Nanobody design against an IS110-like transposase domain

An aspartate on a helix, flanked by alanine and leucine, is the one acidic residue in a mostly uncharged patch of this target, a Transposase IS110-like N-terminal domain-containing protein from Pseudomonadota. All structures and binding changes here are computed, with nothing measured at the bench.

Target sequence: MQNVTLIGIDLGKHSFHVHCQDKHGNALLRKKFSRTQLIHFLGSCQAATVVMEACSGAQFMARQIADLGHEPKLIYPQFVRPFVKSNKNDFVDAEAICEAASRPSMRFVKPRRQWPPCIGSGTR

Starting nanobody: QVQLVESGGGLVQAGGSLRLSCAASRSSFGPIRMGWYRQAPGKQRELVADIAYNGRTDYADSVKGRFTIARDNAKNTAYLQMNSLKPEDTAVYYCNARSLSPGFENLWGQGTQVTVSS

The predicted pose of the binder on its target:
Amino acid sequence: MQNVTLIGIDLGKHSFHVHCQDKHGNALLRKKFSRTQLIHFLGSCQAATVVMEACSGAQFMARQIADLGHEPKLIYPQFVRPFVKSNKNDFVDAEAICEAASRPSMRFVKPRRQWPPCIGSGTR
Amino acid sequence: QVQLVESGGGLVQAGGSLRLSCAASRSSFGPIRMGWYRQAPGKQRELVADIAYNGRTDYADSVKGRFTIARDNAKNTAYLQMNSLKPEDTAVYYCNARSLSPGFENLWGQGTQVTVSS
């Protein structure tokens, strides 16, 4: 996806609402994905910042996103809430995540560093 | 499961070049990250270079400008071009791949000796 610099993902159990923007904040794409579809989409995208709320499962997803070549960032949910609009649409939370991530003073959850893989005698 | 097939090591004079390759067996999406680590005698294994599925690369400072990593996603294969080799590059080079299989398995190759003579 050319020109995408920021991707906000609203994490559901089985579905993921995605809001993509360019460097000027213009919305370029809003789409609902399954987990497999999301991984394929992100795998085909040029490197971008990918932002999610810090919730159950977000650390695992952040590692997958980093492995796909993106910069994952997590935001505490309470810092996203002020940007949630009253508009009715399924992408309100994903858009709010992008808006929160765009604030100069936003403090992201410190990502867990990925340690070197374990050294073993073979595949397991 | 994903298995790794490594090739390309050997003995080379300082200033020379070698190309390593590492092919991963197929999975439904292929490895999301591939790369090389190296280990010299008495030292810890260290990252040399890796490459994400979308082509984003990362290099150890000691090899920047001399080594280039690339991948062919259709073949699930990564290549490490090592130019301007130095005796300090002498080590066993291990391919590493992350799989898209459940649990995100870490796979390691058996290792390839690279020896750079002065």

Numbering runs sequentially along each chain, without an antibody scheme. Each step applies swaps to the incumbent, meaning the best binder so far.

Step 1 makes Y53W in CDR2 and L107F in CDR3. The starting binder has no reliable placement, so neither old residue has assignable contacts. With these swaps, predicted binding goes down. The larger aromatic side chains leave the placement unresolved.

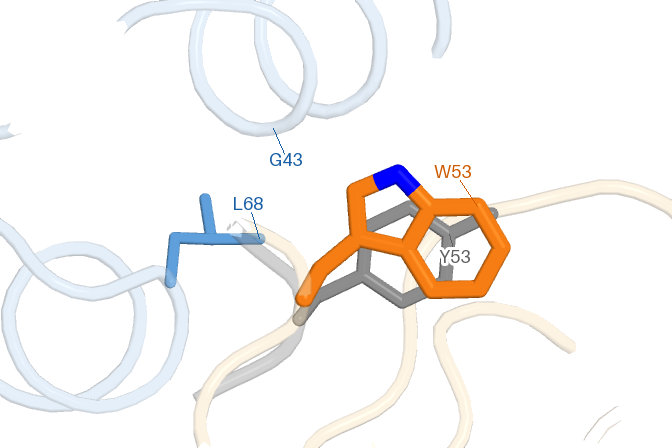
Y53W near target Gly43 and Leu68, with the old side chain gray, the new one orange and target residues blue. Each close-up shows one of several predicted models, with close polar atoms joined by dashes; the description keeps to bonds found in a majority of the models.

Step 2 tries F29V in CDR1 and N54H in CDR2, again without known partners. The binder is likely looser than the incumbent. It still docks uncertainly, so contacts offer no explanation.

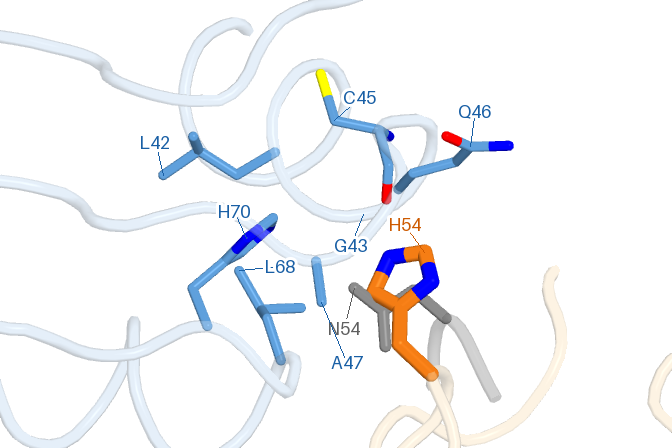
N54H with target Cys45, Leu68 and His70.

Step 3 pairs R33N with L107R, removing a positive charge from CDR1 and adding one to CDR3. The computed verdict is a loss, and no dependable binding mode emerges.

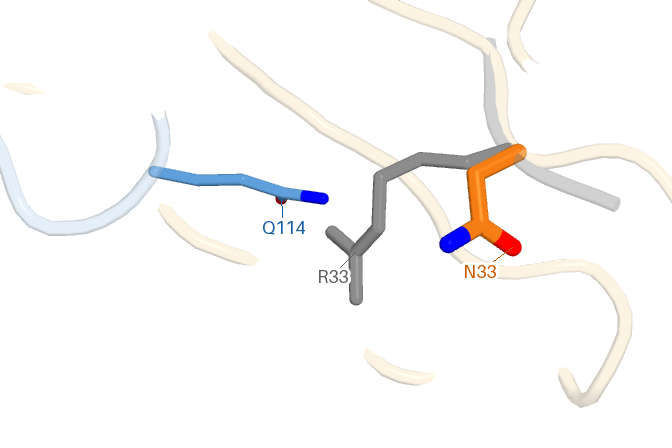
R33N near target Gln114, with the old binder laid onto the new pose.

Step 4 puts N54Y and N96L into the same unplaced starting binder. Replacing these two polar asparagines is predicted to make a poorer binder. The model remains too uncertain to say why.

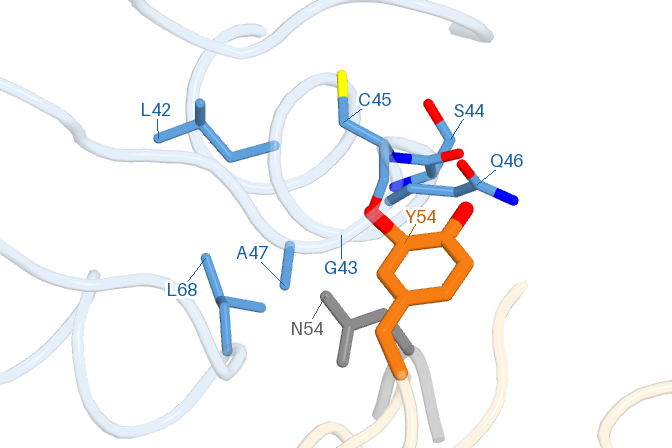
N54Y with target Gly43, Cys45 and Leu68.

Step 5 makes I32L in CDR1 and N106D in CDR3, neither with established contacts. Predicted binding goes up, and this becomes the incumbent. The binder now has a credible pose, with its Leu32 against target Gln64, Asp67 and Leu68, and its Asp106 against target Pro117. Leucine's shape may suit the helix face, but either swap could be responsible.

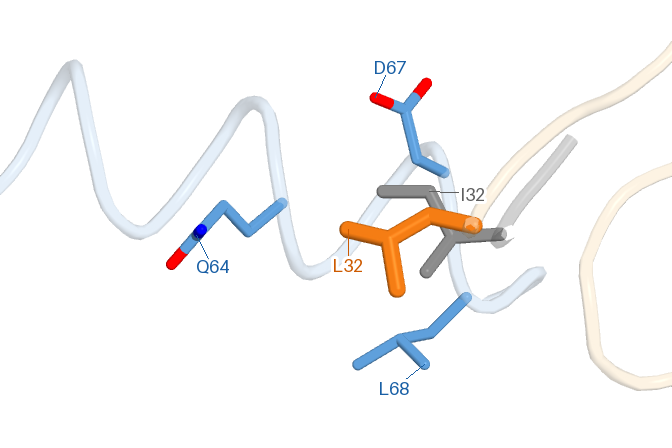
I32L with target Gln64, Asp67 and Leu68.

Step 6 tries N54F and L100K. Binder Asn54 hydrogen bonds to the backbone of target Leu68 and Gly69, while binder Leu100 rests on target Ile39. The result is likely far looser than the incumbent, and the pose becomes unreliable. Phenylalanine cannot replace an amide's hydrogen bonds, and lysine brings charge to a greasy contact, so both are plausible causes.

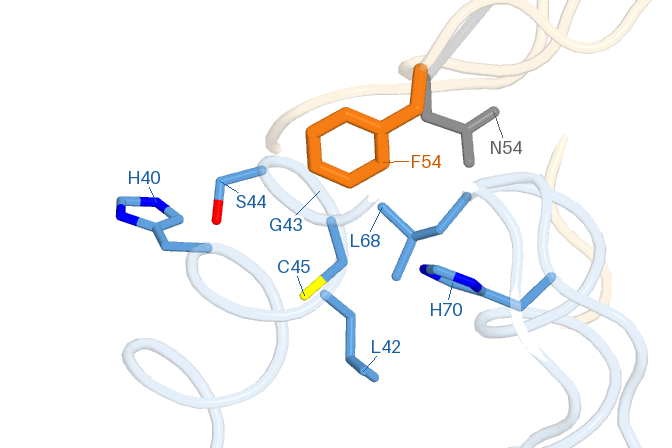
N54F laid onto the earlier pose, near target Gly43, Cys45 and Leu68.

Step 7 combines F29M, L32G, N54G and D106N. On the target, the old residues touch Ile39 and His40, the helix around Asp67, the Leu68 and Gly69 backbone, and Pro117, respectively. The computed verdict is a large loss, with no clear docking. Two glycines probably remove contact surface and loosen the loops, though the four effects cannot be separated.

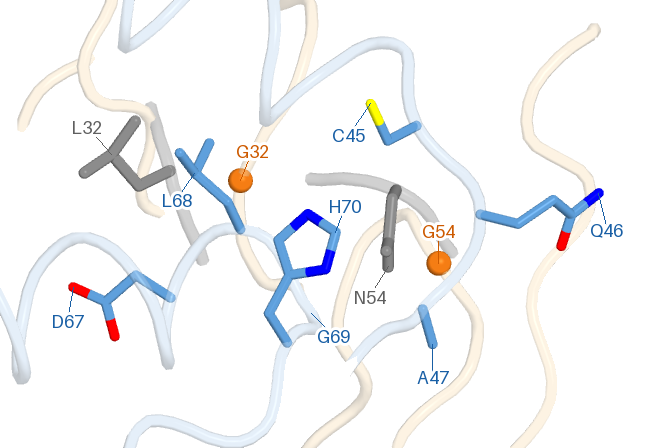
N54G and L32G with target Asp67, Leu68 and Gly69.

Step 8 makes R33L and Y53I. Binder Arg33 forms a salt bridge with target Asp67 and bonds to the target's Ala66 backbone. Binder Tyr53 lies against target Gly43 and Leu68, with a main-chain bond to Asp67. The prediction is a poorer binder, and its placement is uncertain. Losing the charge pair, the broad ring or both could explain it.

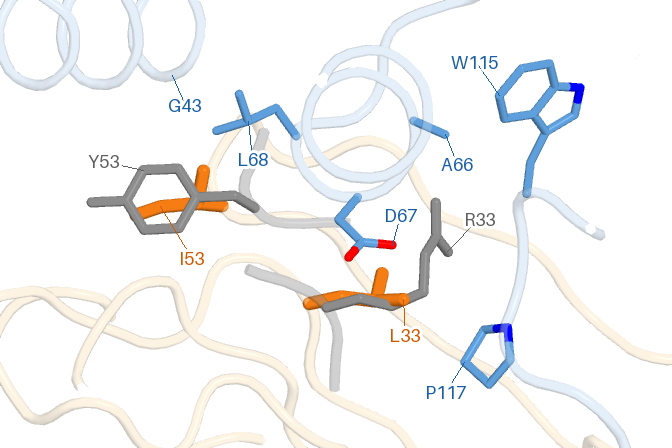
R33L and Y53I with target Gly43, Ala66, Asp67 and Leu68.

Step 9 tries R33L, A52S, Y53T and F104W. Besides the contacts just described, binder Ala52 grazes target Ala66 through Gly69, and binder Phe104 meets target Phe60. If you make these swaps, predicted binding drops sharply. No trustworthy pose remains, perhaps because the binder again gives up Arg33 and Tyr53.

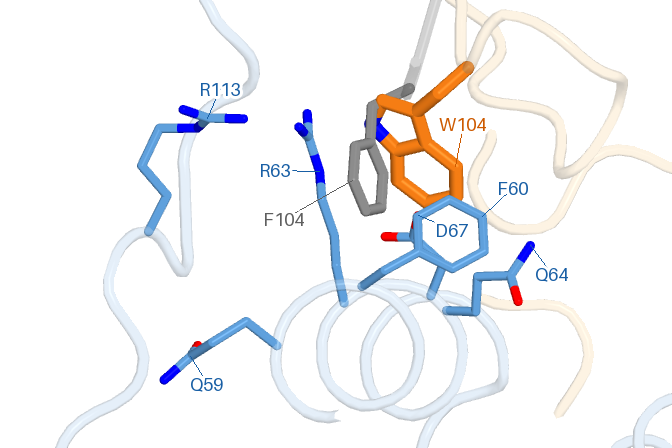
F104W laid onto the earlier pose, near target Phe60, Arg63 and Gln64.

Step 10 makes F29L, S99I, P102Y and F104Y. Binder Phe29 touches target Ile39 and His40, and binder Ser99 has no regular partner. Target Phe60 meets binder Phe104 and, lightly, Pro102. The variant is likely on par with the incumbent, which stays. In a shifted pose, binder Tyr102 hydrogen bonds to target Thr36, and binder Tyr104 to target Arg63 and Asp67. Binder positions 29 and 32 lose their packing, however, which may cancel the benefit.

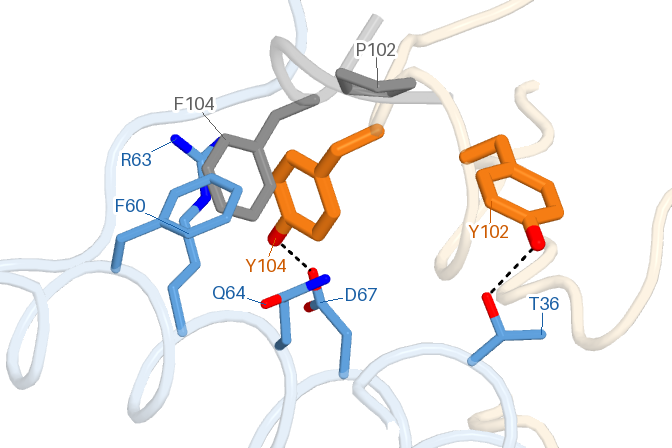
F104Y and P102Y with target Thr36, Arg63 and Asp67, the old binder laid onto the new pose.

Step 11 pairs N54M with L100I, changing the asparagine bonded to target Leu68 and Gly69 and the leucine on target Ile39. The computed verdict is a gain, and both swaps carry forward. As the pose adjusts, binder Met54 keeps the main-chain bond to target Leu68 and spreads over target Ala47, Gly69 and His70. Binder Ile100 still meets target Ile39 and adds backbone hydrogen bonds with target Arg35 and Gln64. Either set of added contacts could account for the gain.

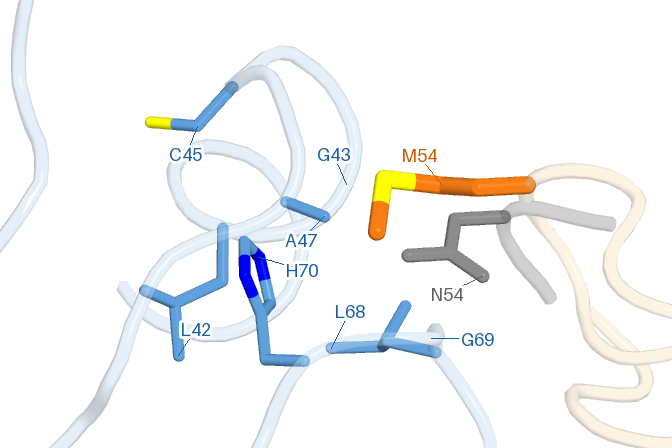
N54M with target Ala47, Leu68, Gly69 and His70.

Step 12 tries M54N, S101E, P102E and E105L. Binder Met54 sits as just described, and binder Glu105 has no lasting contact. Binder Ser101 brushes target Phe60 and Gln64, and binder Pro102 leans on target Arg35 and Phe60. The prediction is a much poorer binder. The new Asn54 bonds to the backbone of target Cys45 and Leu68, and the new Glu101 to target His40, but the pose moves and binder Arg33 loses its salt bridge. That loss, along with the proline's packing, may outweigh the additions.

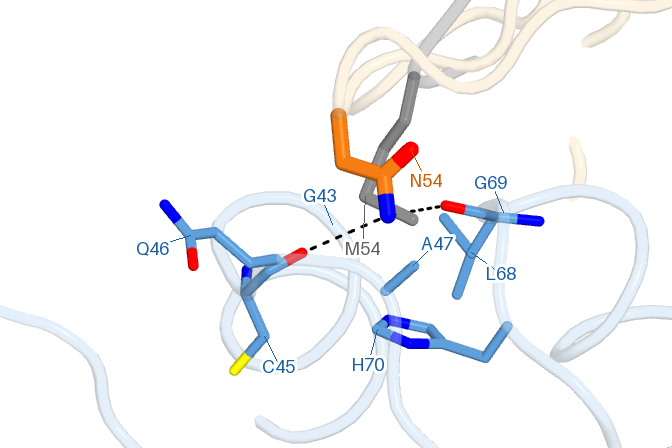
M54N with target Cys45, Leu68 and Gly69.

Step 13 makes F29L and S101Y, replacing the ring on target Ile39 and His40 and the serine near target Phe60 and Gln64. Predicted binding goes down. The binder shifts, its Tyr101 reaches target Ile39, and its Leu29 finds no stable partner. As in step 10, leucine seems unable to reproduce the ring's contacts.

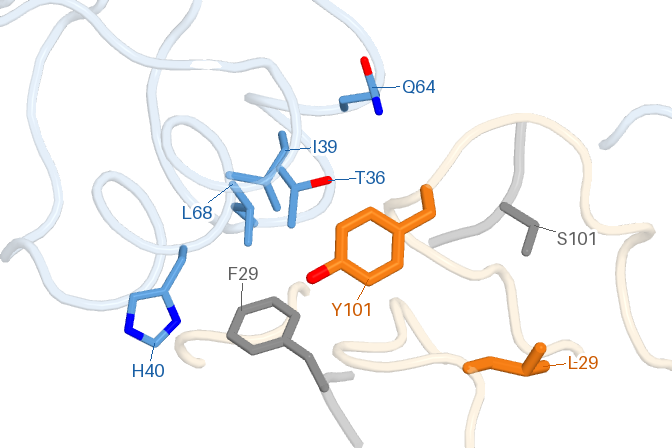
S101Y and F29L with target Ile39 and His40.

Step 14 pairs A52F with D106S. Binder Ala52 skims target Ala66 through Gly69, and in this incumbent binder Asp106 forms a salt bridge with target Arg63. The variant is likely far looser and cannot be placed reliably. A ring may be too bulky so close to the target backbone, although the lost charge pair could also matter.

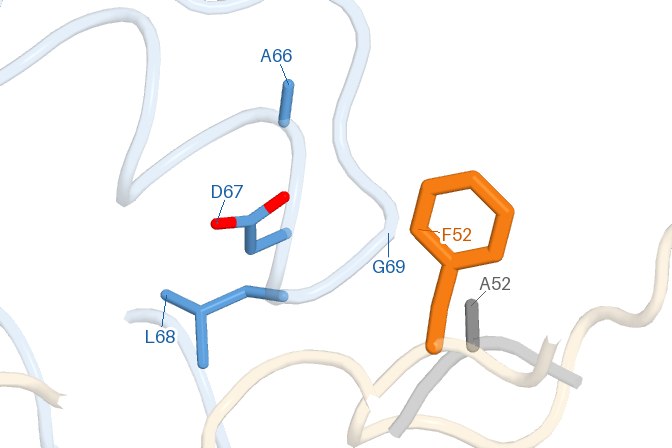
A52F with target Ala66 through Gly69.

Step 15 makes R33A and A52G, trimming the arginine paired with target Asp67 and the alanine beside that same stretch. The computed verdict is a large loss, with no convincing pose. Each removal of binder Arg33 has scored worse, suggesting that it matters, though it never changes alone.

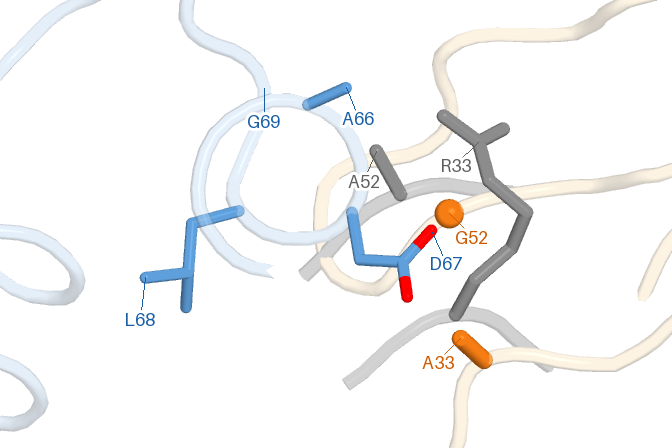
R33A and A52G with target Ala66 through Gly69.

Step 16 tries S101E and P102Q, where the serine lightly meets target Phe60 and Gln64 and the proline contacts target Arg35 and Phe60. The prediction is a better binder, which becomes the incumbent. In the adjusted pose, binder Glu101 lies on target Ile39 and hydrogen bonds to target His40, while binder Gln102 has no consistent partner. Glutamate plausibly suits this spot by offering a nonpolar stem and an acceptor tip. It makes the same contacts in step 12, so the accompanying swaps evidently matter.

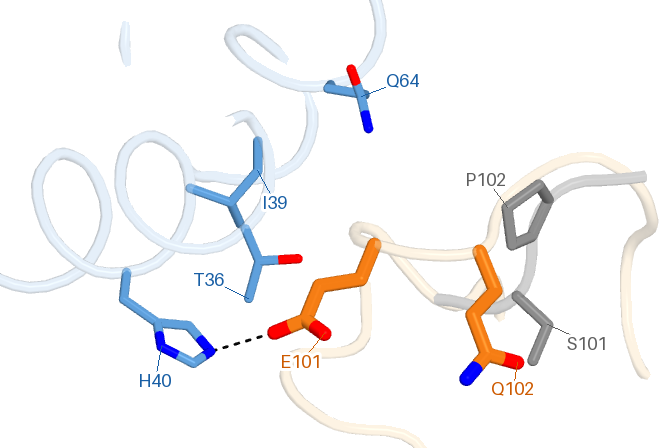
S101E and P102Q with target Ile39 and His40, the old binder laid onto the new pose.

Step 17 combines A52P, R98I, E105L and D106N. Binder Arg98 pairs with target Asp67, lies against the like-charged target Arg63 and bonds to the target's Trp115 backbone. The alanine grazes target Ala66 through Gly69, the glutamate is unengaged, and the aspartate touches target Pro117. With these swaps, predicted binding falls. The new Pro52 meets target Gly69 and the new Asn106 just reaches target Cys118 and Ile119, but neither binder Ile98 nor Leu105 engages. The shift also separates binder Arg56 from target Glu71, so lost salt bridges are a reasonable explanation.

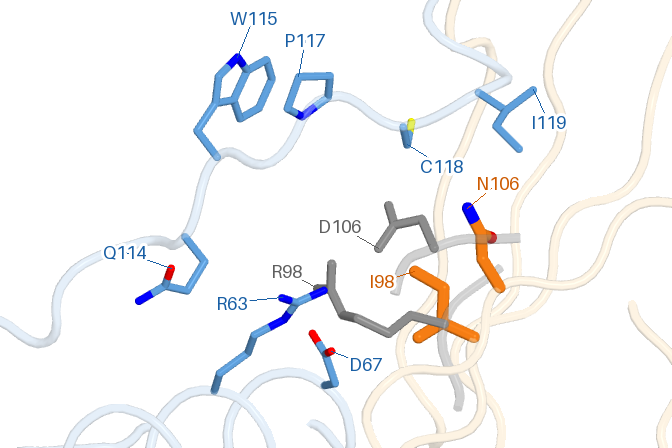
R98I and D106N with target Arg63, Asp67, Trp115 and Pro117.

Step 18 makes M54N, R56Q, S99T and F104R. The methionine covers target Gly43 and Leu68 through His70, and the arginine contacts target Gly69, His70 and Glu71. The serine has no regular partner, and the phenylalanine rests on target Phe60. This binder is likely tighter than the incumbent and replaces it. The pose shifts, and binder Arg104 forms a salt bridge with target Asp67, while binder Arg33 trades its own bridge for a bond to that residue's backbone. Binder Asn54 bonds to the backbone of target Cys45 and Leu68, binder Gln56 touches target Gly69, and binder Thr99 stays free. Step 12 also has M54N and loses the Arg33 bridge, so the replacement arginine may be what helps here, though no variant isolates it.

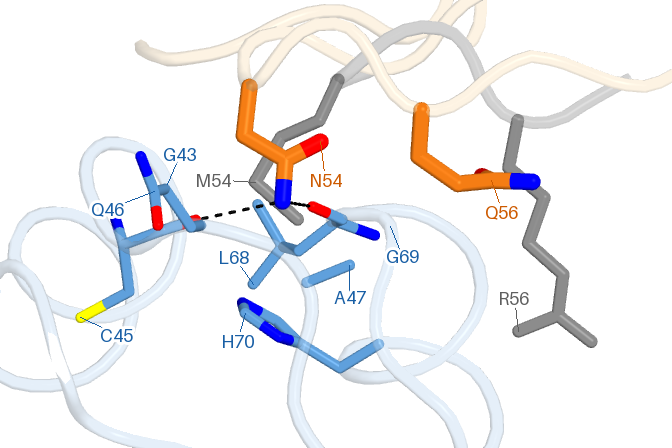
M54N and R56Q with target Cys45, Leu68, Gly69 and His70.

The step 18 design is the best overall, with a confidently modelled interface and far better predicted binding than the start. It carries I32L, R56Q, S99T, L100I, S101E, P102Q, F104R and N106D, with position 54 back to asparagine.

Final sequence: QVQLVESGGGLVQAGGSLRLSCAASRSSFGPLRMGWYRQAPGKQRELVADIAYNGQTDYADSVKGRFTIARDNAKNTAYLQMNSLKPEDTAVYYCNARTIEQGREDLWGQGTQVTVSS

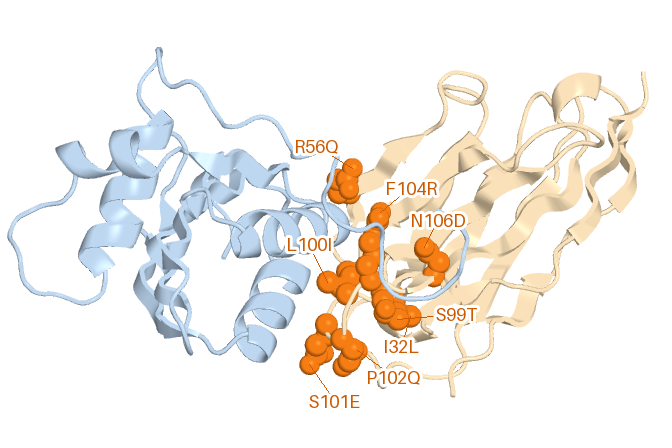
The final complex, with the target pale blue, the binder pale orange and side chains that differ from the start as orange spheres.

The predictions favor a binder that surrounds target Asp67 with arginines. Binder Arg98 and Arg104 supply salt bridges, while binder Arg33 holds the backbone of target Ala66 and Asp67. Beside that polar center, target Leu68 takes compact nonpolar partners, namely binder Pro31, Ala52 and Ile100. Binder Tyr53 covers target Gly43, and a glutamate at binder position 101 reaches target Thr36, Ile39 and His40. Binder position 54 can use asparagine for hydrogen bonds or methionine for packing, depending on the other swaps.

The same predictions argue against removing the binder's arginines at 33 or 98, or placing aromatic rings at 52 or 54, glycines at 32, 52 or 54, smaller side chains at 53, or lysine at 100. These swaps all come in groups, so each preference is an inference about its position.